A binder for this site has to satisfy several kinds of chemistry at once. The surface is built largely from loops, and it sets a proline, an isoleucine and a tryptophan, which offer nonpolar surface to cover, close to histidines and positively charged side chains, which need water or polar partners. The target is the bacillithiol system redox-active protein YtxJ from Alteribacter, and the binder is a helical minibinder of 86 residues. All structures and outcomes here come from computation, and none has been measured in an experiment.

Target sequence: MSMTKISTVQEWEKLLKDNEHFYFLKNSTTCPISTQAFNETENFSEEEKSVPVFYLDVQEARSLSNEIANRLNVKHESPQAFLIQDGEVKWHDSHWNVTKETLARALNQ

Starting binder sequence: NRMKMLQFIRILKTLLADLESGRLTAKQVAGEVILALEEYIPYAKESFKLIYRQFLAVFKAMYENNAPKDFVEDHVKALIAVAERE

Folding the sequences together gives this model.
């Protein structure tokens, strides 16, 4: 299953309405460690098909990225991954800690 | 060299604090990170030298193009995370 890119607050609000739970990744196209986080998350999404996975590119969607940080009350980092359940943050982590293993662990906690 | 690595991490954390407080501009911080990377890379673990060179290229581009504070901040934080894993 491929990851779906979002770029607007309207798309974010639709995700919250349409999904009881989902993963969300803040990706950076220029950050050297973000490629690995993206690949790890993509590999996870191919194995775990019951929970949809979305992402934004911080370079093109900075205002959305900041709005999400404000709404969730979680300090912005990049790369940064979230598991959202019923509109609330169940788990988040950043940088090297975004792996297939940590994503899976978050779902089963 | 562990001592060189700890000095590198300390420099980066000080630059991050200076950026966040406004004591240094984004361009000044990018420039200081370039210098710190150039000095540290020869001492870095071989398996990490490639990723440090990739960060060096990114900071050079950010410096040349006057990247905004939030982009520089994101990359300084990411670089600290790499150095701490080494």
């Amino acid at each position: 299953m491929s990851m779906t890119k979002i770029s607007t607050v309207q798309e974010w609000e639709k995700l919250l309405k349409d999904n009881e739970h989902f993963y969300f990744l803040k990706n950076s196209t220029t950050c050297p460690i973000s490629t690995q986080a993206f690949n790890e998350t993509e590999n996870f999404s191919e194995e775990e098909k019951s929970v949809p996975v979305f992402y934004l590119d911080v370079q093109e969607a900075r205002s959305l990225s900041n709005e999400i940080a404000n709404r969730l009350n979680v300090k912005h980092e990049s790369p940064q991954a979230f598991l959202i359940q019923d509109g609330e943050v169940k788990w988040h982590d950043s940088h090297w800690n975004v792996t297939k293993e940590t994503l899976a662990r978050a779902l089963n906690q | 060299n562990r001592m060189k690595m700890l000095q590198f991490i300390r420099i980066l954390k000080t630059l991050l604090a200076d950026l966040e407080s406004g004591r240094l501009t984004a361009k000044q911080v990018a420039g200081e990170v370039i210098l710190a990377l150039e000095e540290y890379i020869p001492y870095a673990k071989e398996s990490f030298k490639l990723i440090y060179r990739q960060f060096l290229a990114v900071f050079k581009a950010m410096y040349e193009n006057n990247a905004p504070k939030d982009f520089v901040e994101d990359h300084v934080k990411a670089l600290i995370a790499v150095a701490e894993r080494e």

In the starting model, the binder's third helix lies against the target's Pro32, while its fourth runs from the target's Arg62 past Thr30 and Cys31 to His95 and Trp96. Each trial makes one or more substitutions in the working design, the best binder found up to that point.

Does A81Y leave the binder's predicted affinity intact? It does more than that: predicted affinity increases. Ala81, on the fourth helix, touches only the target's His95, whereas tyrosine reaches both His95 and Trp96. The binder's Phe48 also comes to rest against Trp96, although its Ala78 loses touch with the target's Ile33. A broad, flat ring probably covers these two target rings better than a methyl group can. Tyr81 joins the working design.

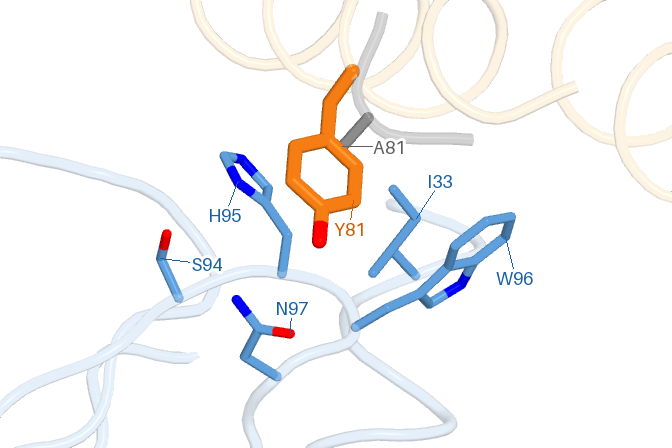
A81Y near the target's Ile33, His95 and Trp96, with the old side chain in gray, the new one in orange and target residues in blue. Here and below, any dashes link polar atoms that lie close in one sampled model; only those that persist from model to model count as bonds in the text.

Is E20Q predicted to enhance affinity, reduce it or be neutral? Neutral. The substitution removes a negative charge from the first helix, where neither glutamate nor glutamine makes lasting contact with the target. Glu20 stays.

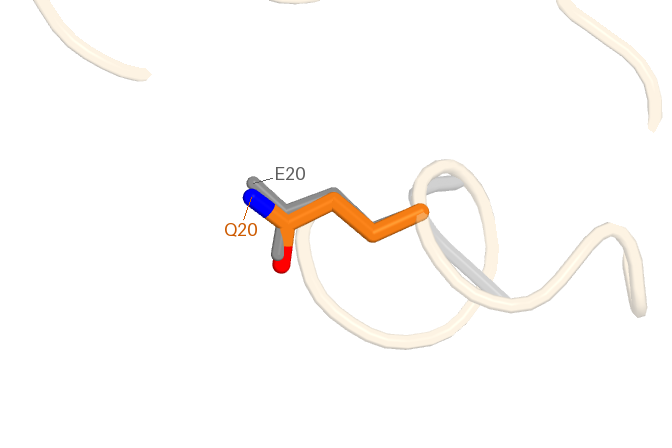
E20Q, with no target residue near enough to draw.

Can a variant with I51W and F55V be expected to out-bind the working design? No, it falls far short. Both positions are on the third helix, where Ile51 touches the target's Pro32 and Phe55 touches Pro32 and Ile33. The variant cannot be placed reliably on the target, so its contacts are unknown. Tryptophan may crowd this nonpolar patch, or valine may leave it uncovered, but the trial cannot separate the two. Neither is kept.

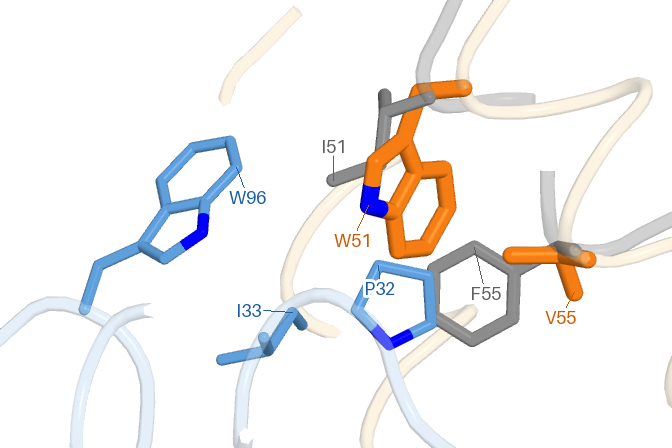
I51W and F55V beside the target's Pro32, Ile33 and Trp96.

If the binder carried L35K and F71D, would it be predicted to hold the target more firmly? Yes, much more firmly. Phe71, on the fourth helix, lies against the target's Gln59, and the aspartate that replaces it forms a salt bridge with the target's Arg62. The binder's Asp70 gives up its own bridge to that arginine, and its His75 gains a hydrogen bond to the backbone of the target's Cys31.

Position 35, on the second helix, has no steady contact as either leucine or lysine. A well-placed carboxylate beside Arg62 is therefore the likelier explanation, though neither substitution is tested alone. Both enter the working design.

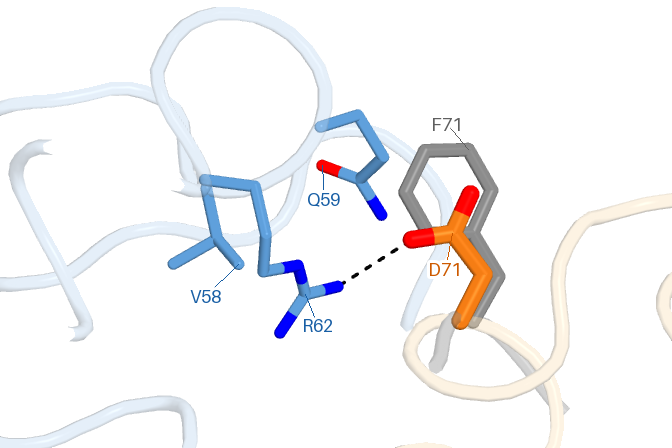
F71D with the target's Val58, Gln59 and Arg62.

Is a variant with L24M and A30V predicted to bind worse than the working design? No, they are comparable. Binder position 24 is in a loop and position 30 is on the second helix, and both stay clear of the target before and after. The binder's His75 loses its packing against the target's Thr30 at no evident cost. The pair is not adopted.

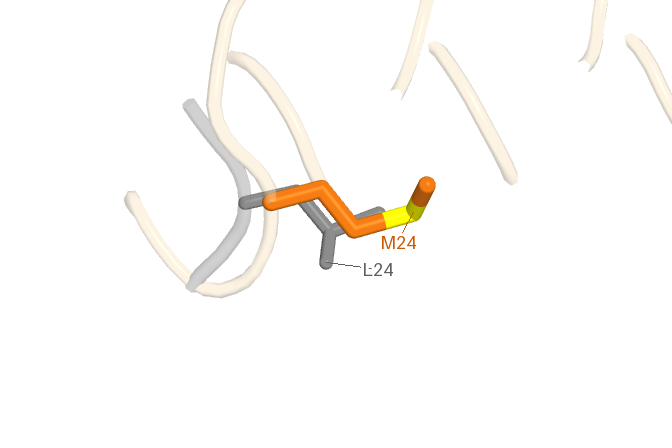
L24M, with no target residue within drawing range.

Should Y81L be considered a downgrade in predicted binding? Yes, a large one. Leucine still meets the target's His95 but loses tyrosine's contact with Trp96, and the binder's Phe48 leaves Trp96 as well. Nonpolar character alone seems insufficient here, perhaps because a branched side chain lacks the reach and flat face of a ring. Tyr81 stays.

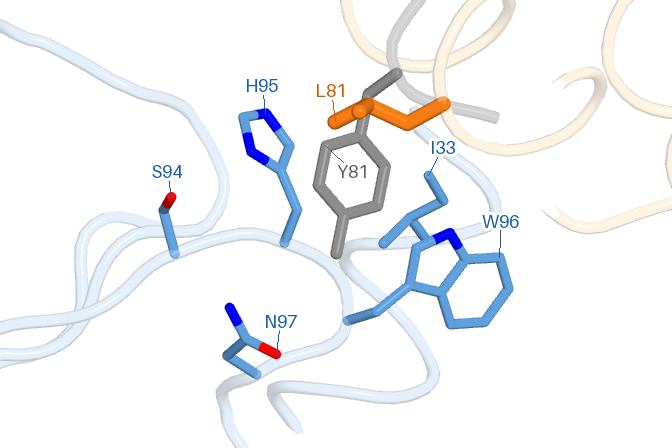
Y81L facing the target's Ile33, His95 and Trp96.

Does predicted affinity survive L50I? Yes, it is intact. Although position 50 is on the third helix, neither isomer engages the target steadily, so moving the branch point probably changes little that the target can sense. The working design keeps Leu50.

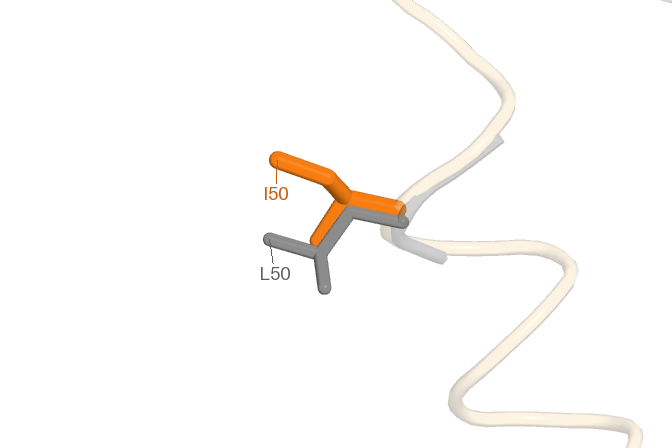
L50I, with no target residue close enough to show.

How should D70E be classified: predicted to enhance affinity, to reduce it, or neutral? Neutral. Asp70, on the fourth helix, merely rests against the target's Arg62. The longer glutamate adds a salt bridge to it and a hydrogen bond to the target's Asn66. These may be worth little because the binder's Asp71 and Asp74 already pair with Arg62, and exposed polar groups must give up water to bond. Asp70 remains.

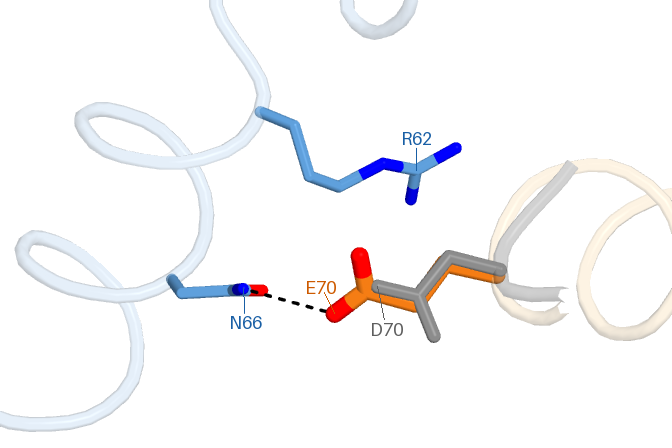
D70E next to the target's Arg62 and Asn66.

Can V33T together with Q54L beat the working design in predicted binding? No, it ties. Binder position 33, on the second helix, is away from the interface as valine or threonine. Position 54, on the third, touches the target's Pro32 as glutamine or leucine, so the more hydrophobic side chain finds no new partner. Neither substitution is carried forward.

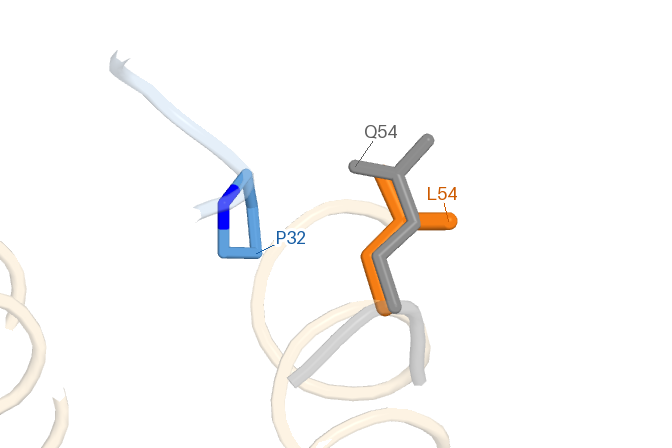
Q54L against the target's Pro32.

With V58A and D70E, would the modelled grip on the target be firmer? No, about as firm as before. The binder's Val58, on the third helix, lies against the target's Pro32, while alanine only grazes Thr30. Glu70 touches Arg62, this time without the salt bridge. Elsewhere, the binder's Phe55 picks up the target's Ile33 and its Asp74 picks up Ser78, which may offset the lost packing. Since D70E is neutral alone, the valine appears dispensable. The working design is unchanged.

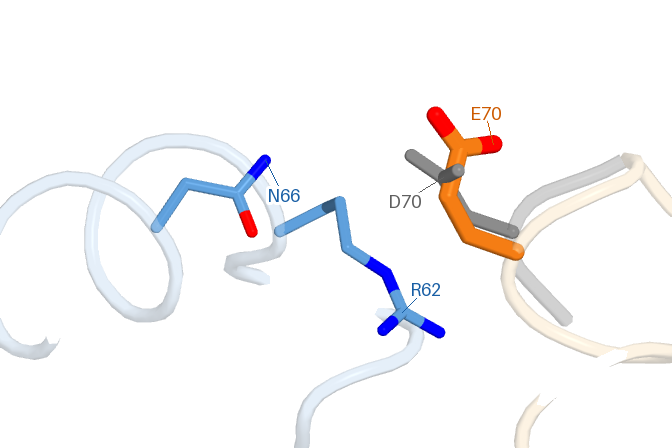
D70E shown with the target's Arg62 and Asn66.

Is the H75E variant expected to be worse at binding? No, the two are comparable. The binder's His75, on the fourth helix, nestles against the target's Thr30 and Cys31 and hydrogen-bonds to Thr30 and to the Cys31 backbone. Glutamate keeps only the packing against Cys31, while the binder's Phe55 gains contact with Ile33. The histidine's hydrogen bonds thus look less important than the structure suggests. With nothing gained, His75 stays.

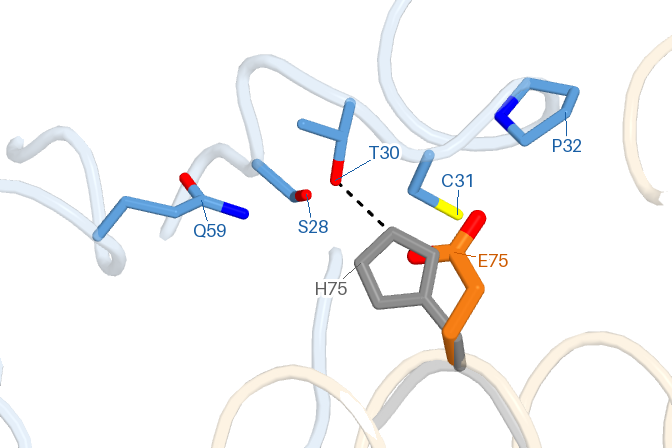
H75E among the target's Thr30, Cys31 and Pro32.

Would P42K count as a downgrade in predicted affinity? No, it is essentially a lateral move. Replacing proline can relax a helix, and lysine adds a charge, but this position on the second helix has no lasting target contact in either form. Pro42 is retained.

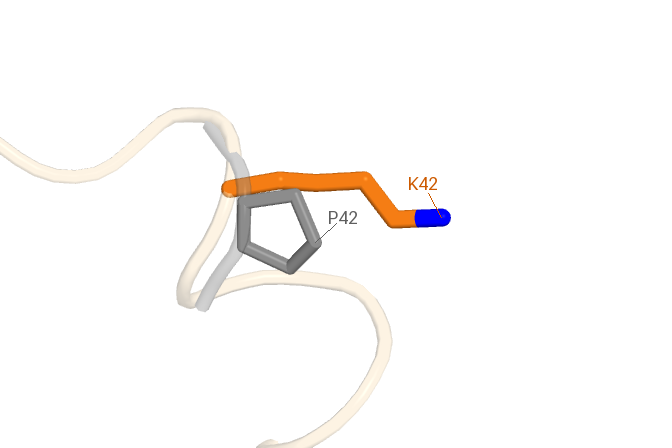
P42K, with no target residue near enough to appear.

Does Q54L on its own preserve predicted affinity? Yes, it does. Leucine again takes over glutamine's contact with the target's Pro32 and adds no other. The methylene groups of glutamine probably supply all the nonpolar surface this contact can use. Gln54 stays.

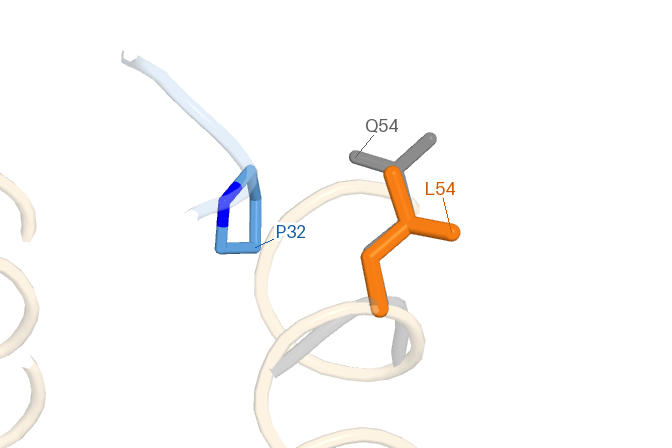
Q54L alongside the target's Pro32.

Is the combination of Y81F and V82Y predicted to be affinity-enhancing, affinity-reducing or neutral? Strongly affinity-reducing. Phe81 keeps tyrosine's contacts with the target's His95 and Trp96. Next door, Val82 touches Trp96, and Tyr82 touches both Trp96 and Ile33. The binder's Phe55 also gains Ile33, but its Phe48 leaves Trp96, its Val58 leaves Pro32, and its His75 loses the bond to the Cys31 backbone.

Such scattered losses suggest that the bulky Tyr82 shifts the binder out of place, although the missing hydroxyl at position 81 could also matter. Both substitutions are discarded.

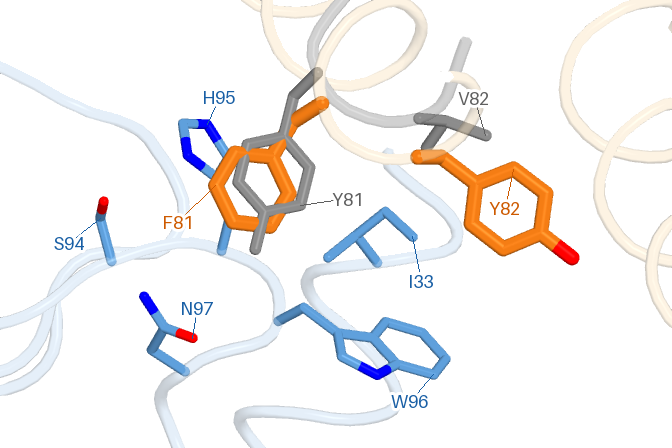
Y81F and V82Y near the target's Ile33, His95 and Trp96.

Can F55Y with V82G out-bind the working design in the predictions? No, it falls well short. Tyr55 keeps phenylalanine's contact with the target's Pro32 and adds Ile33, while Gly82 scarcely reaches Trp96, which valine covers. The binder's Tyr81 gains a hydrogen bond to the target's Asn97, and its His75 loses the one to the Cys31 backbone. Glycine may leave a gap and weaken the helix, or the new hydroxyl may sit badly on a nonpolar patch. The trial cannot apportion the loss, and neither is kept.

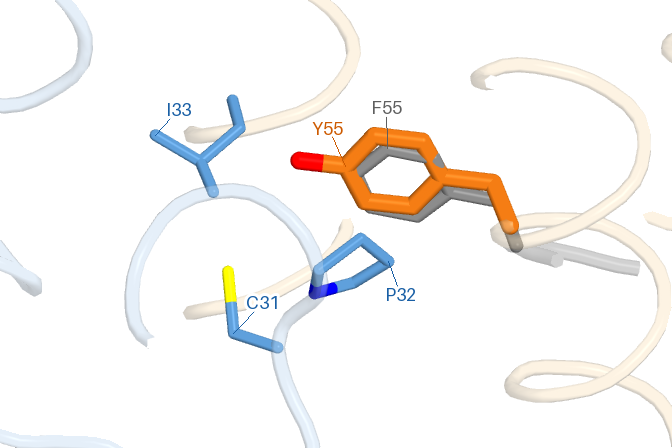
F55Y beside the target's Cys31, Pro32 and Ile33.

Would a binder bearing F55Y and D74Y be expected to hold on more firmly? No, far less firmly. In the working design, Phe55 lies against the target's Pro32, and Asp74, on the fourth helix, forms a salt bridge with the target's Arg62 and a hydrogen bond to its His76. The variant yields no trustworthy bound arrangement. Swapping a small carboxylate for a large neutral ring plausibly disrupts those polar links, but F55Y appears in the previous large drop too and may be responsible. Phe55 and Asp74 remain.

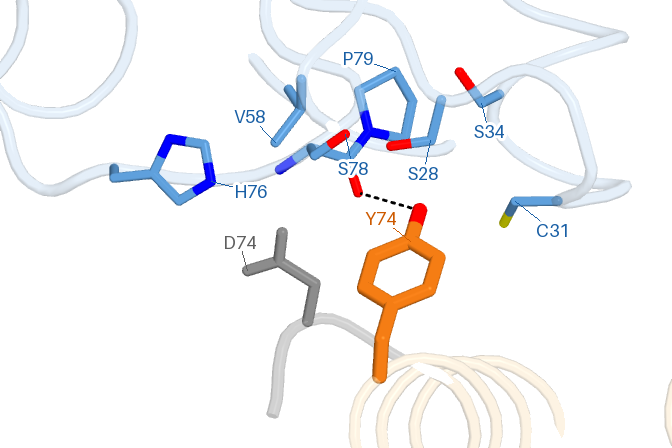
D74Y with target residues including Cys31, His76 and Ser78.

Is G31K worse in predicted binding than the working design? No, they are much the same. Binder position 31 is on the second helix, and even the long, charged lysine finds no steady partner on the target from there. Gly31 stays.

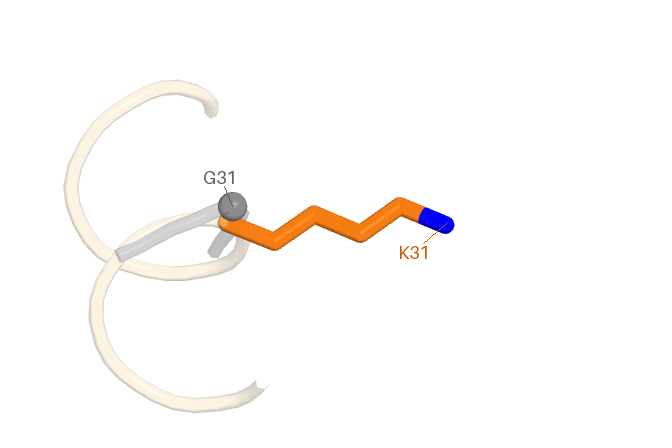
G31K, with no target residue close enough to include.

Does Y81S amount to a downgrade in modelled affinity? Yes, it does. Serine offers a hydroxyl without a ring, keeping contact with the target's His95 but losing Trp96, as does the binder's Phe48. New contacts form from the binder's Ile51 to the target's Pro32 and Ile33, and from its Phe55 to Cys31. These may be why serine costs less than leucine. Alanine, leucine and serine all miss Trp96 and all trail tyrosine, which points to that contact as its likely advantage. Tyr81 is kept.

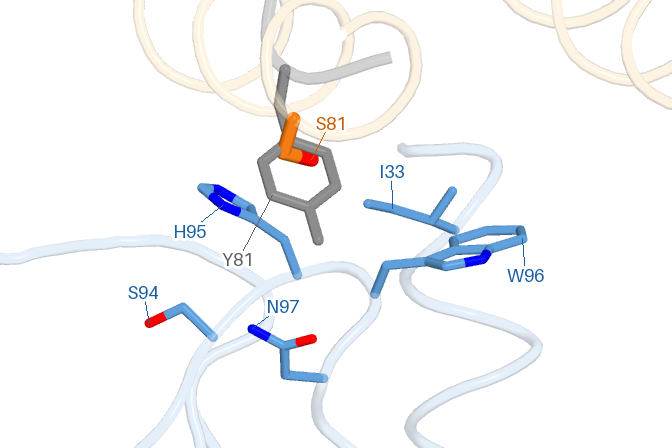
Y81S opposite the target's Ile33, His95 and Trp96.

The best design overall carries L35K, F71D and A81Y. It is predicted to bind far better than the starting binder, and its interface is modelled with confidence.

Final binder sequence: NRMKMLQFIRILKTLLADLESGRLTAKQVAGEVIKALEEYIPYAKESFKLIYRQFLAVFKAMYENNAPKDDVEDHVKALIYVAERE

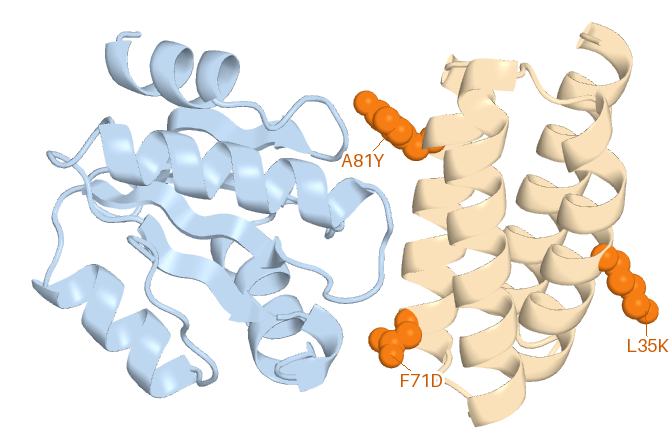
The final complex, with the target in pale blue, the binder in pale orange and the side chains that differ from the start as orange spheres.

Against this target, the predictions favor a binder that covers His95 and Trp96 at one end of the site and supplies negative charge to Arg62 at the other. Tyrosine at binder position 81 has the most direct support, with Phe48, Val82 and Arg85 joining it around Trp96. Aspartates at 71 and 74 pair with Arg62, although the evidence for each comes from a double substitution. In between, the binder's Phe55 provides nonpolar cover for the target's Pro32.

The predictions argue against small or aliphatic side chains at binder position 81. They also advise caution in changing Phe55 or in making Val82 much larger or smaller, since every paired trial that does so fares far worse. Positions 54, 58, 70 and 75 tolerate the alternatives tried, and changes confined to positions away from the target bring no predicted gain.